# Minibinder variants against a Vibrionaceae universal stress protein

The target was a universal stress protein from Vibrionaceae.

Target sequence: MNYKHILVAIELSEDSNLLIDKAVFFAKQFQAEVSFIHIDGTHGEIYPELIDIQKDHNECPVSEHSIEQLQKFERYADYKIKHCFVGTGNLSDKLESTINDSQVDLLICGHHHDFWSKLLSYSKHLINKSPVDILVVPIS

Starting binder sequence: PLSDEEIERLAEEALEGYEDEEEKEDAFVQFTRMLKRQQARGVKLTEEEVRENLRELVKFFFDN

Predicted starting complex, target first:
Amino acid sequence: MNYKHILVAIELSEDSNLLIDKAVFFAKQFQAEVSFIHIDGTHGEIYPELIDIQKDHNECPVSEHSIEQLQKFERYADYKIKHCFVGTGNLSDKLESTINDSQVDLLICGHHHDFWSKLLSYSKHLINKSPVDILVVPIS
Amino acid sequence: PLSDEEIERLAEEALEGYEDEEEKEDAFVQFTRMLKRQQARGVKLTEEEVRENLRELVKFFFDN
């Protein structure tokens, strides 16, 4: 295996630190880039795009409190985070296009995360045909 | 390329020595799924390459 870009699905919960630690451990082994993604799936889709909060906070669809939590996770990682993507609603073609455009080759998520459940339900194309590998960490 | 059964046997071998049956089963399912998907995408894996990949996946799952 030789991963170049690892995408970590972050929930705004205390168990995300363990997920980040495992992702950074793997990234150091492959000298891979690490990016975060957070999807607020509790509401209908407000923004059709994923927003990189490292580049533009003004259009972010989530609260400033949520942005502050994500920034705390970026500092906790003690590793350079290339992108921190944020979106609302269901997983969509925007996730697949973002993975492809950023050349993400590994996706890491937590076993009890809504992200993994939604990925299984709505993104069969990503699971079956994309070159991205997926690891689900048993963090609870 | 290896058969599904060969991948599964190598995954069982890599997980030998771990005692938690639930964690081992979860790891087995994920590791074999990943390796089978890599081959379905056209990656041609040798037995040696699969063993190397499994060592790294075991470290990821259990050692960190």

All structures and outcomes described here were predicted by a model, and none was measured experimentally.

## 1. R41M

R41M, in binder helix 2, reduced predicted binding. The arginine had formed a salt bridge with target D133 and lain against target P131, hydrogen bonding to its backbone. Methionine can make neither polar interaction, which may explain why the binder shifted to a different pose, with M41 against target M1 and Y3. The starting design remained the parent sequence.

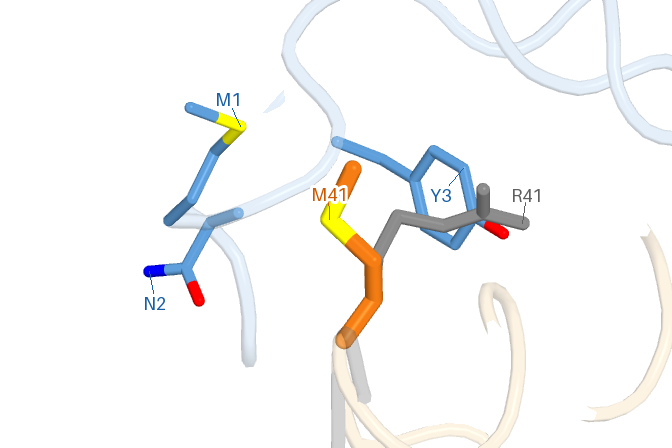
R41M near target M1, N2 and Y3 (blue), with the old side chain gray, the new one orange and the old binder superimposed on the new pose. Each close-up shows one of several predicted models, with close polar atoms joined by dashes; the text counts only contacts that most of the models share.

## 2. N64Q

N64Q left predicted binding essentially unchanged and was not kept. The binder's terminal asparagine had only grazed target K22, and glutamine found no lasting partner, so little seemed to be at stake.

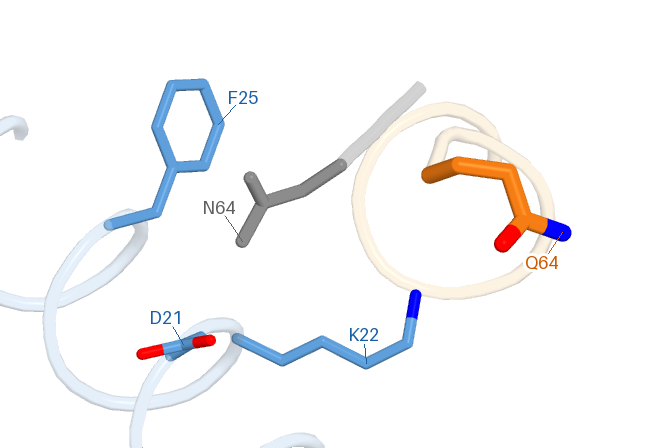
N64Q beside target D21, K22 and F25.

## 3. M34Q

The helix 2 change M34Q ranked far worse and was dropped. Methionine had rested against target D133 and L135, whereas the variant could not be placed reliably on the target. A polar amide was probably a poor substitute for a hydrophobic side chain next to that leucine.

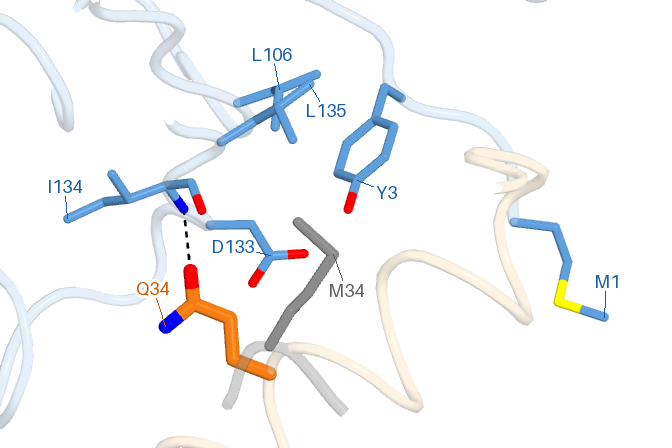
M34Q among target Y3, D133 and L135.

## 4. Q38R and L57Y

Together, Q38R and L57Y greatly improved predicted binding, and this variant became the parent sequence. On binder helix 2, R38 replaced a hydrogen bond to target D133 with a salt bridge. On helix 3, Y57 kept leucine's contacts with target M1 and L135, reached target F26 and Y3, and hydrogen bonded to the latter.

Elsewhere, binder N64 settled against target K22, while binder R41 lost its salt bridge to target D133 and binder R37 its hydrogen bond to the target V132 backbone. Both the new charge pairing and the larger aromatic surface could have helped, but this variant did not separate them.

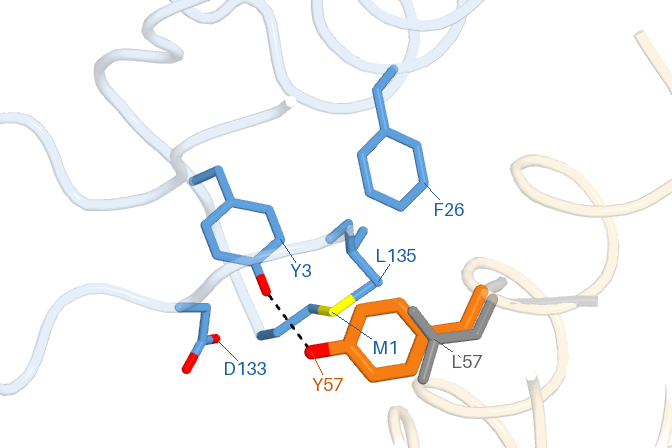
L57Y with target M1, Y3, F26 and L135.

## 5. F60V

Computed binding went up with F60V, in helix 3, and the change was carried forward. Valine preserved the backbone hydrogen bond to target K22 and the packing against target K22, F26 and L135. It gave up target I108 and V137 but picked up F25.

The smaller side chain may have let the binder sit differently: binder E23, R38 and E56 gained contacts with target P138, Y3 and F26, respectively, although binder M34 and N64 lost some packing.

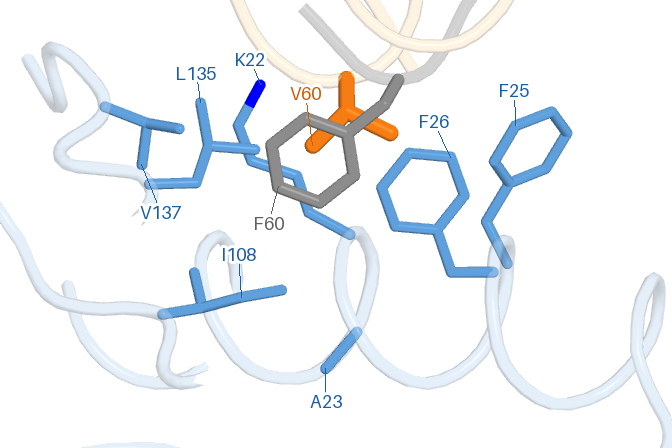
F60V amid target K22, F25, F26, I108, L135 and V137.

## 6. N64E

The calculation disfavored N64E, so the parent sequence stood. Asparagine had brushed target L18 and K22, and glutamate brushed only L18. Binder R37 gained a hydrogen bond to the backbone of target I127. These small differences did not explain the decline.

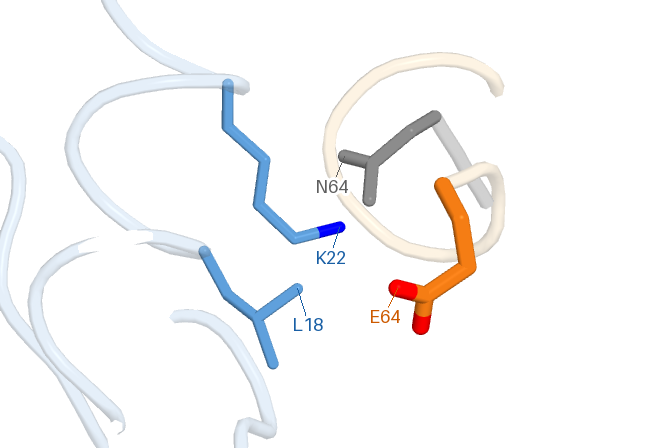
N64E near target L18 and K22.

## 7. E56I

E56I, in helix 3, made the design more likely to bind, by the model, and entered the parent sequence. Glutamate had touched target M1 and F26 and hydrogen bonded to target Q29. Isoleucine instead nestled against F26, Q29 and F30 on the target helix, a largely aromatic patch that plausibly suited a hydrophobic side chain better than a charged one.

On helix 2, binder M34 moved from target D133 to Y3 and L135, and binder R37 gained a salt bridge with target D133. Binder E23 lost its packing on target P138, and binder R38 its hydrogen bond to target Y3.

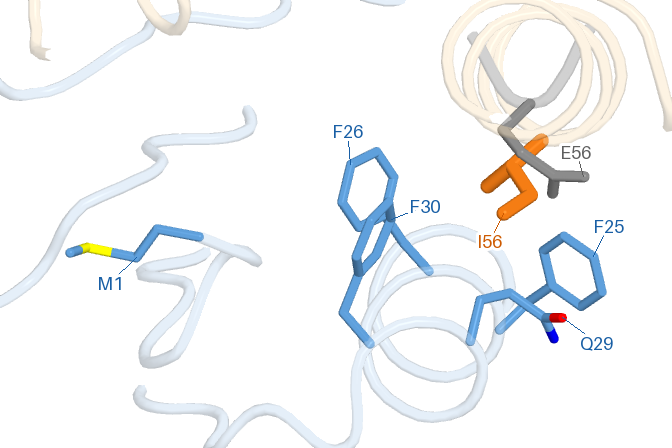
E56I with target M1, F26, Q29 and F30.

## 8. R55K and Y57L

The helix 3 pair R55K and Y57L ranked about level with the parent sequence and was not adopted. Binder R55 had only skimmed target Q29, and lysine made no stable contact. Binder Y57 by now packed only against target F26, while leucine reached both F26 and M1.

Binder M34, L35 and N53 also gained contacts with target M1, as binder N53 and I56 lost target F30. These shifts may have offset one another, and tyrosine appeared dispensable in this background.

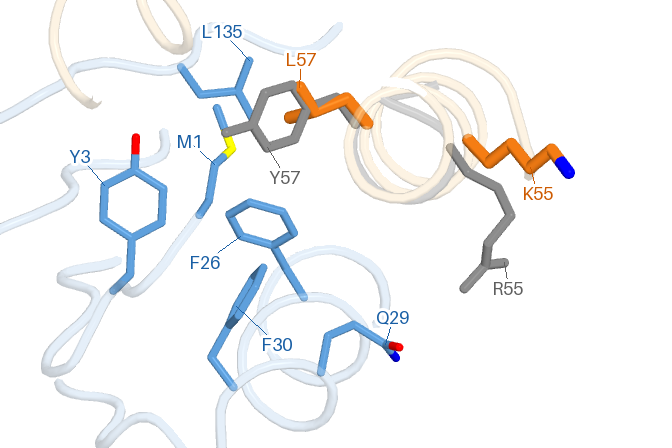
Y57L and R55K with target M1, F26, Q29 and F30.

## 9. Q30R and V43Y

Combining Q30R with V43Y sharply reduced predicted binding, and both were discarded. Binder Q30, in helix 2, had packed against target V136 and hydrogen bonded to its backbone, while binder V43, in a loop, had touched target M1. The variant had no dependable binding geometry. Loss of the glutamine's bond to the target strand was a plausible cause, though the bulky tyrosine could also have contributed.

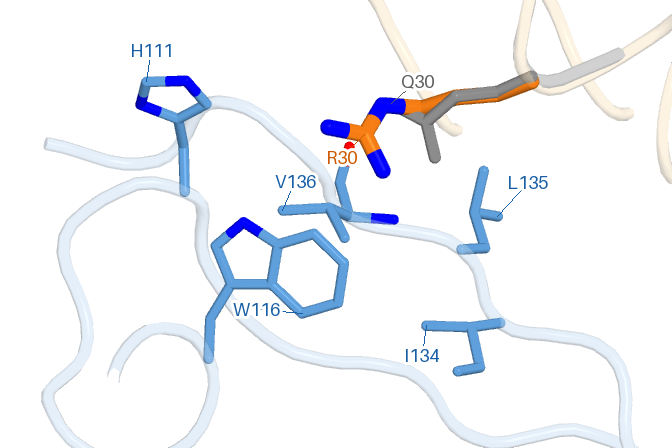
Q30R near target H111, W116 and V136, with the variant superimposed on the earlier pose.

## 10. F31M

F31M, in helix 2, ranked worse and was set aside. Phenylalanine had made only glancing contact with target L135, and methionine held none steadily. Binder F61 shifted from target V137 to L135. The ring at position 31 may have supported neighboring binder side chains, since its direct contact seemed too slight to account for the result.

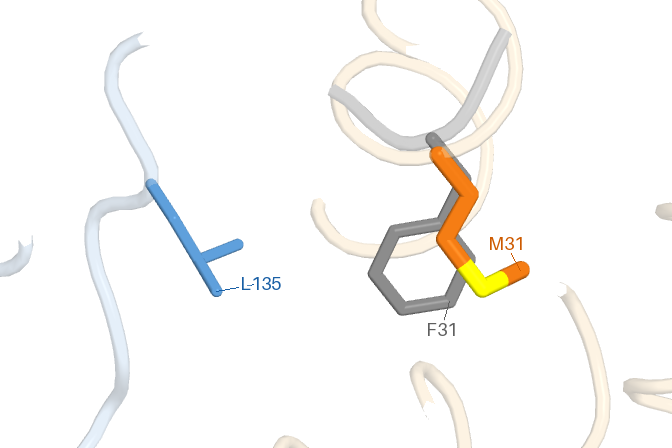
F31M beside target L135.

## 11. V43L

With V43L, computed binding held steady, and valine was retained. Either loop residue lay against target M1, suggesting that the extra carbon added little. A new contact between binder Q30 and target L135 brought no evident benefit.

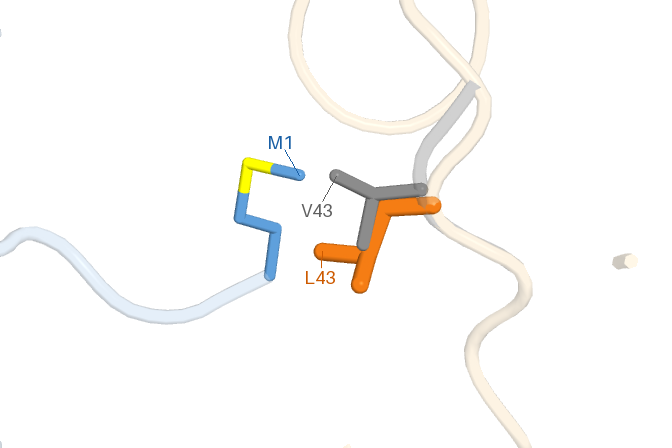
V43L next to target M1.

## 12. K59Q

K59Q, in helix 3, was neither favored nor disfavored by the calculation and was not taken forward. Lysine and glutamine both leaned on target F25, so the contact probably relied on the side chain's carbon stem more than its charge.

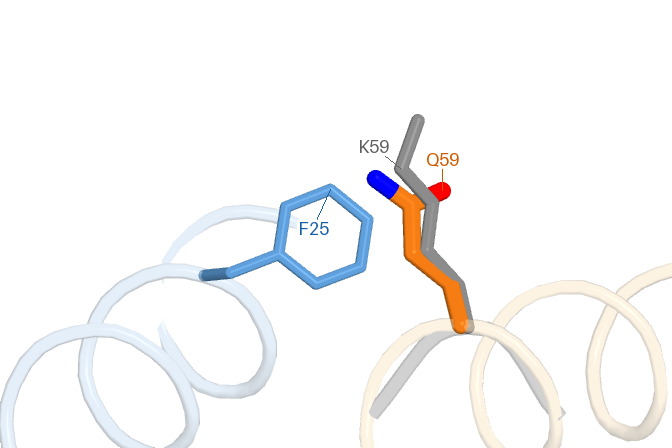
K59Q alongside target F25.

## 13. Q30Y and R33V

The variant carrying Q30Y and R33V was far less likely to bind, by the model, and was rejected. In the parent sequence, these helix 2 residues had hydrogen bonded to the target backbone, Q30 at V136 and R33 at I127. With both replaced, the model found no convincing placement. Valine has no side-chain hydrogen bond donor and tyrosine is shaped very differently from glutamine, so either change could have been responsible.

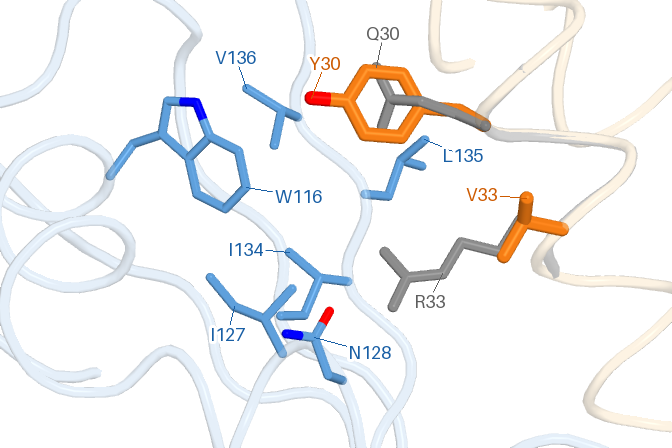
Q30Y and R33V near target W116, I127 and V136, with the variant overlaid on the earlier pose.

## 14. E23F and Q30S

Computed binding went down with E23F and Q30S, both in helix 2, and neither was kept. Binder F23 packed against target P138, which glutamate had scarcely reached. Binder S30 lost the hydrogen bond and packing at target V136 and only grazed L135. Serine was probably too short to reach the strand's backbone, although its effect was not isolated.

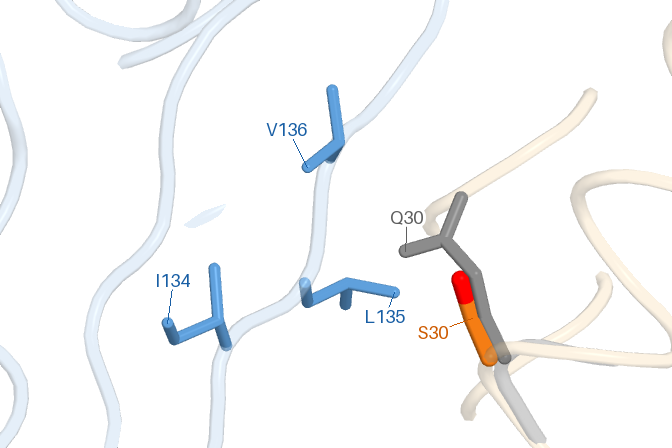
Q30S with target I134, L135 and V136.

## 15. V43R

V43R made no appreciable difference to predicted binding, and the parent sequence stayed the same. Arginine contacted target M1 as valine and leucine had, suggesting that this loop position was exposed enough to accommodate a charge.

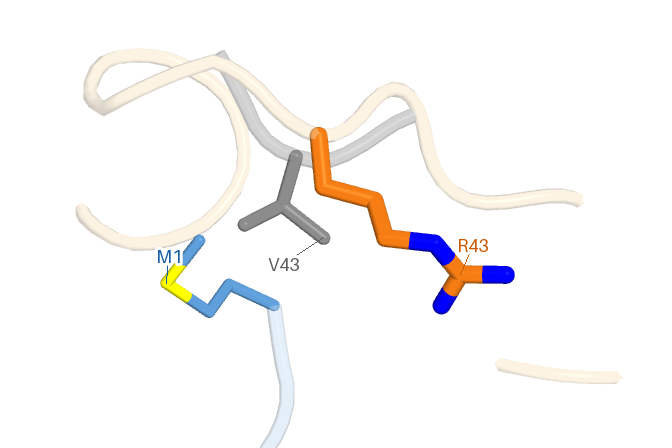
V43R beside target M1.

## 16. I56K

I56K was strongly disfavored by the calculation, so isoleucine stayed. Lysine still touched target F26, Q29 and F30, but placing a charge against those aromatic rings was probably costly, consistent with the earlier gain on replacing glutamate.

Among other shifts, binder R37 lost its salt bridge to target D133, and binder M34 and N53 lost target Y3 and F30, respectively. New hydrogen bonds from binder R37 and Y57 did not make up the difference.

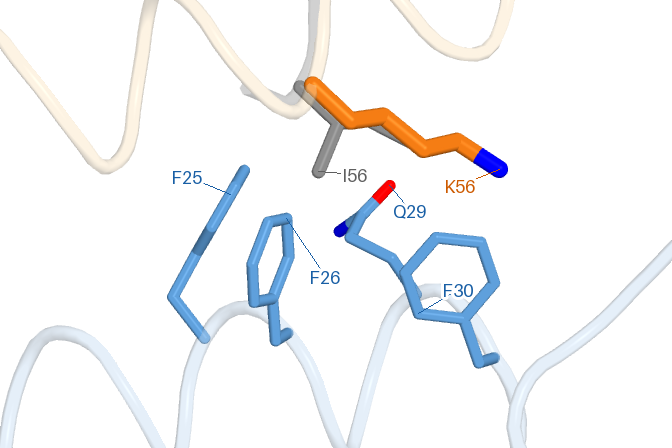
I56K among target F25, F26, Q29 and F30.

## What the predictions favored

The best design carried Q38R, E56I, L57Y and F60V and ranked far better than the start.

Final binder sequence: PLSDEEIERLAEEALEGYEDEEEKEDAFVQFTRMLKRRQARGVKLTEEEVRENLRIYVKVFFDN

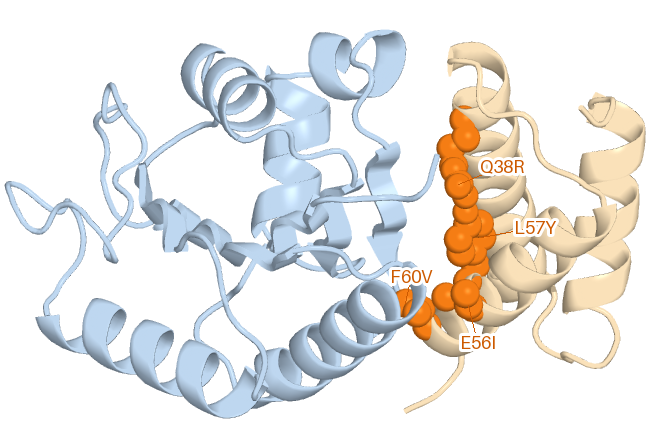
The final complex, with the target pale blue, the binder pale orange and side chains differing from the start shown as orange spheres.

On binder helix 2, the predictions favored long polar side chains around a hydrophobic M34, which covered target Y3 and L135. Binder Q30 hydrogen bonded to the target V136 backbone. Binder arginines 33, 37, 38 and 41 also bonded to target backbone, with R37 and R41 additionally pairing with target D133.

On helix 3, they favored hydrophobic packing around target F25, F26 and F30: isoleucine at binder position 56, valine over phenylalanine at 60, and tyrosine or apparently leucine at 57. Binder F61 covered target V137 and P138. Binder position 43 tolerated leucine or arginine, and positions 59 and 64 tolerated glutamine.

By the model, the binder changes to avoid were a charge at 56, glutamine at 34, methionine at 31 or 41, and glutamate at 64. Every variant that replaced Q30 also ranked worse, although each carried a second change.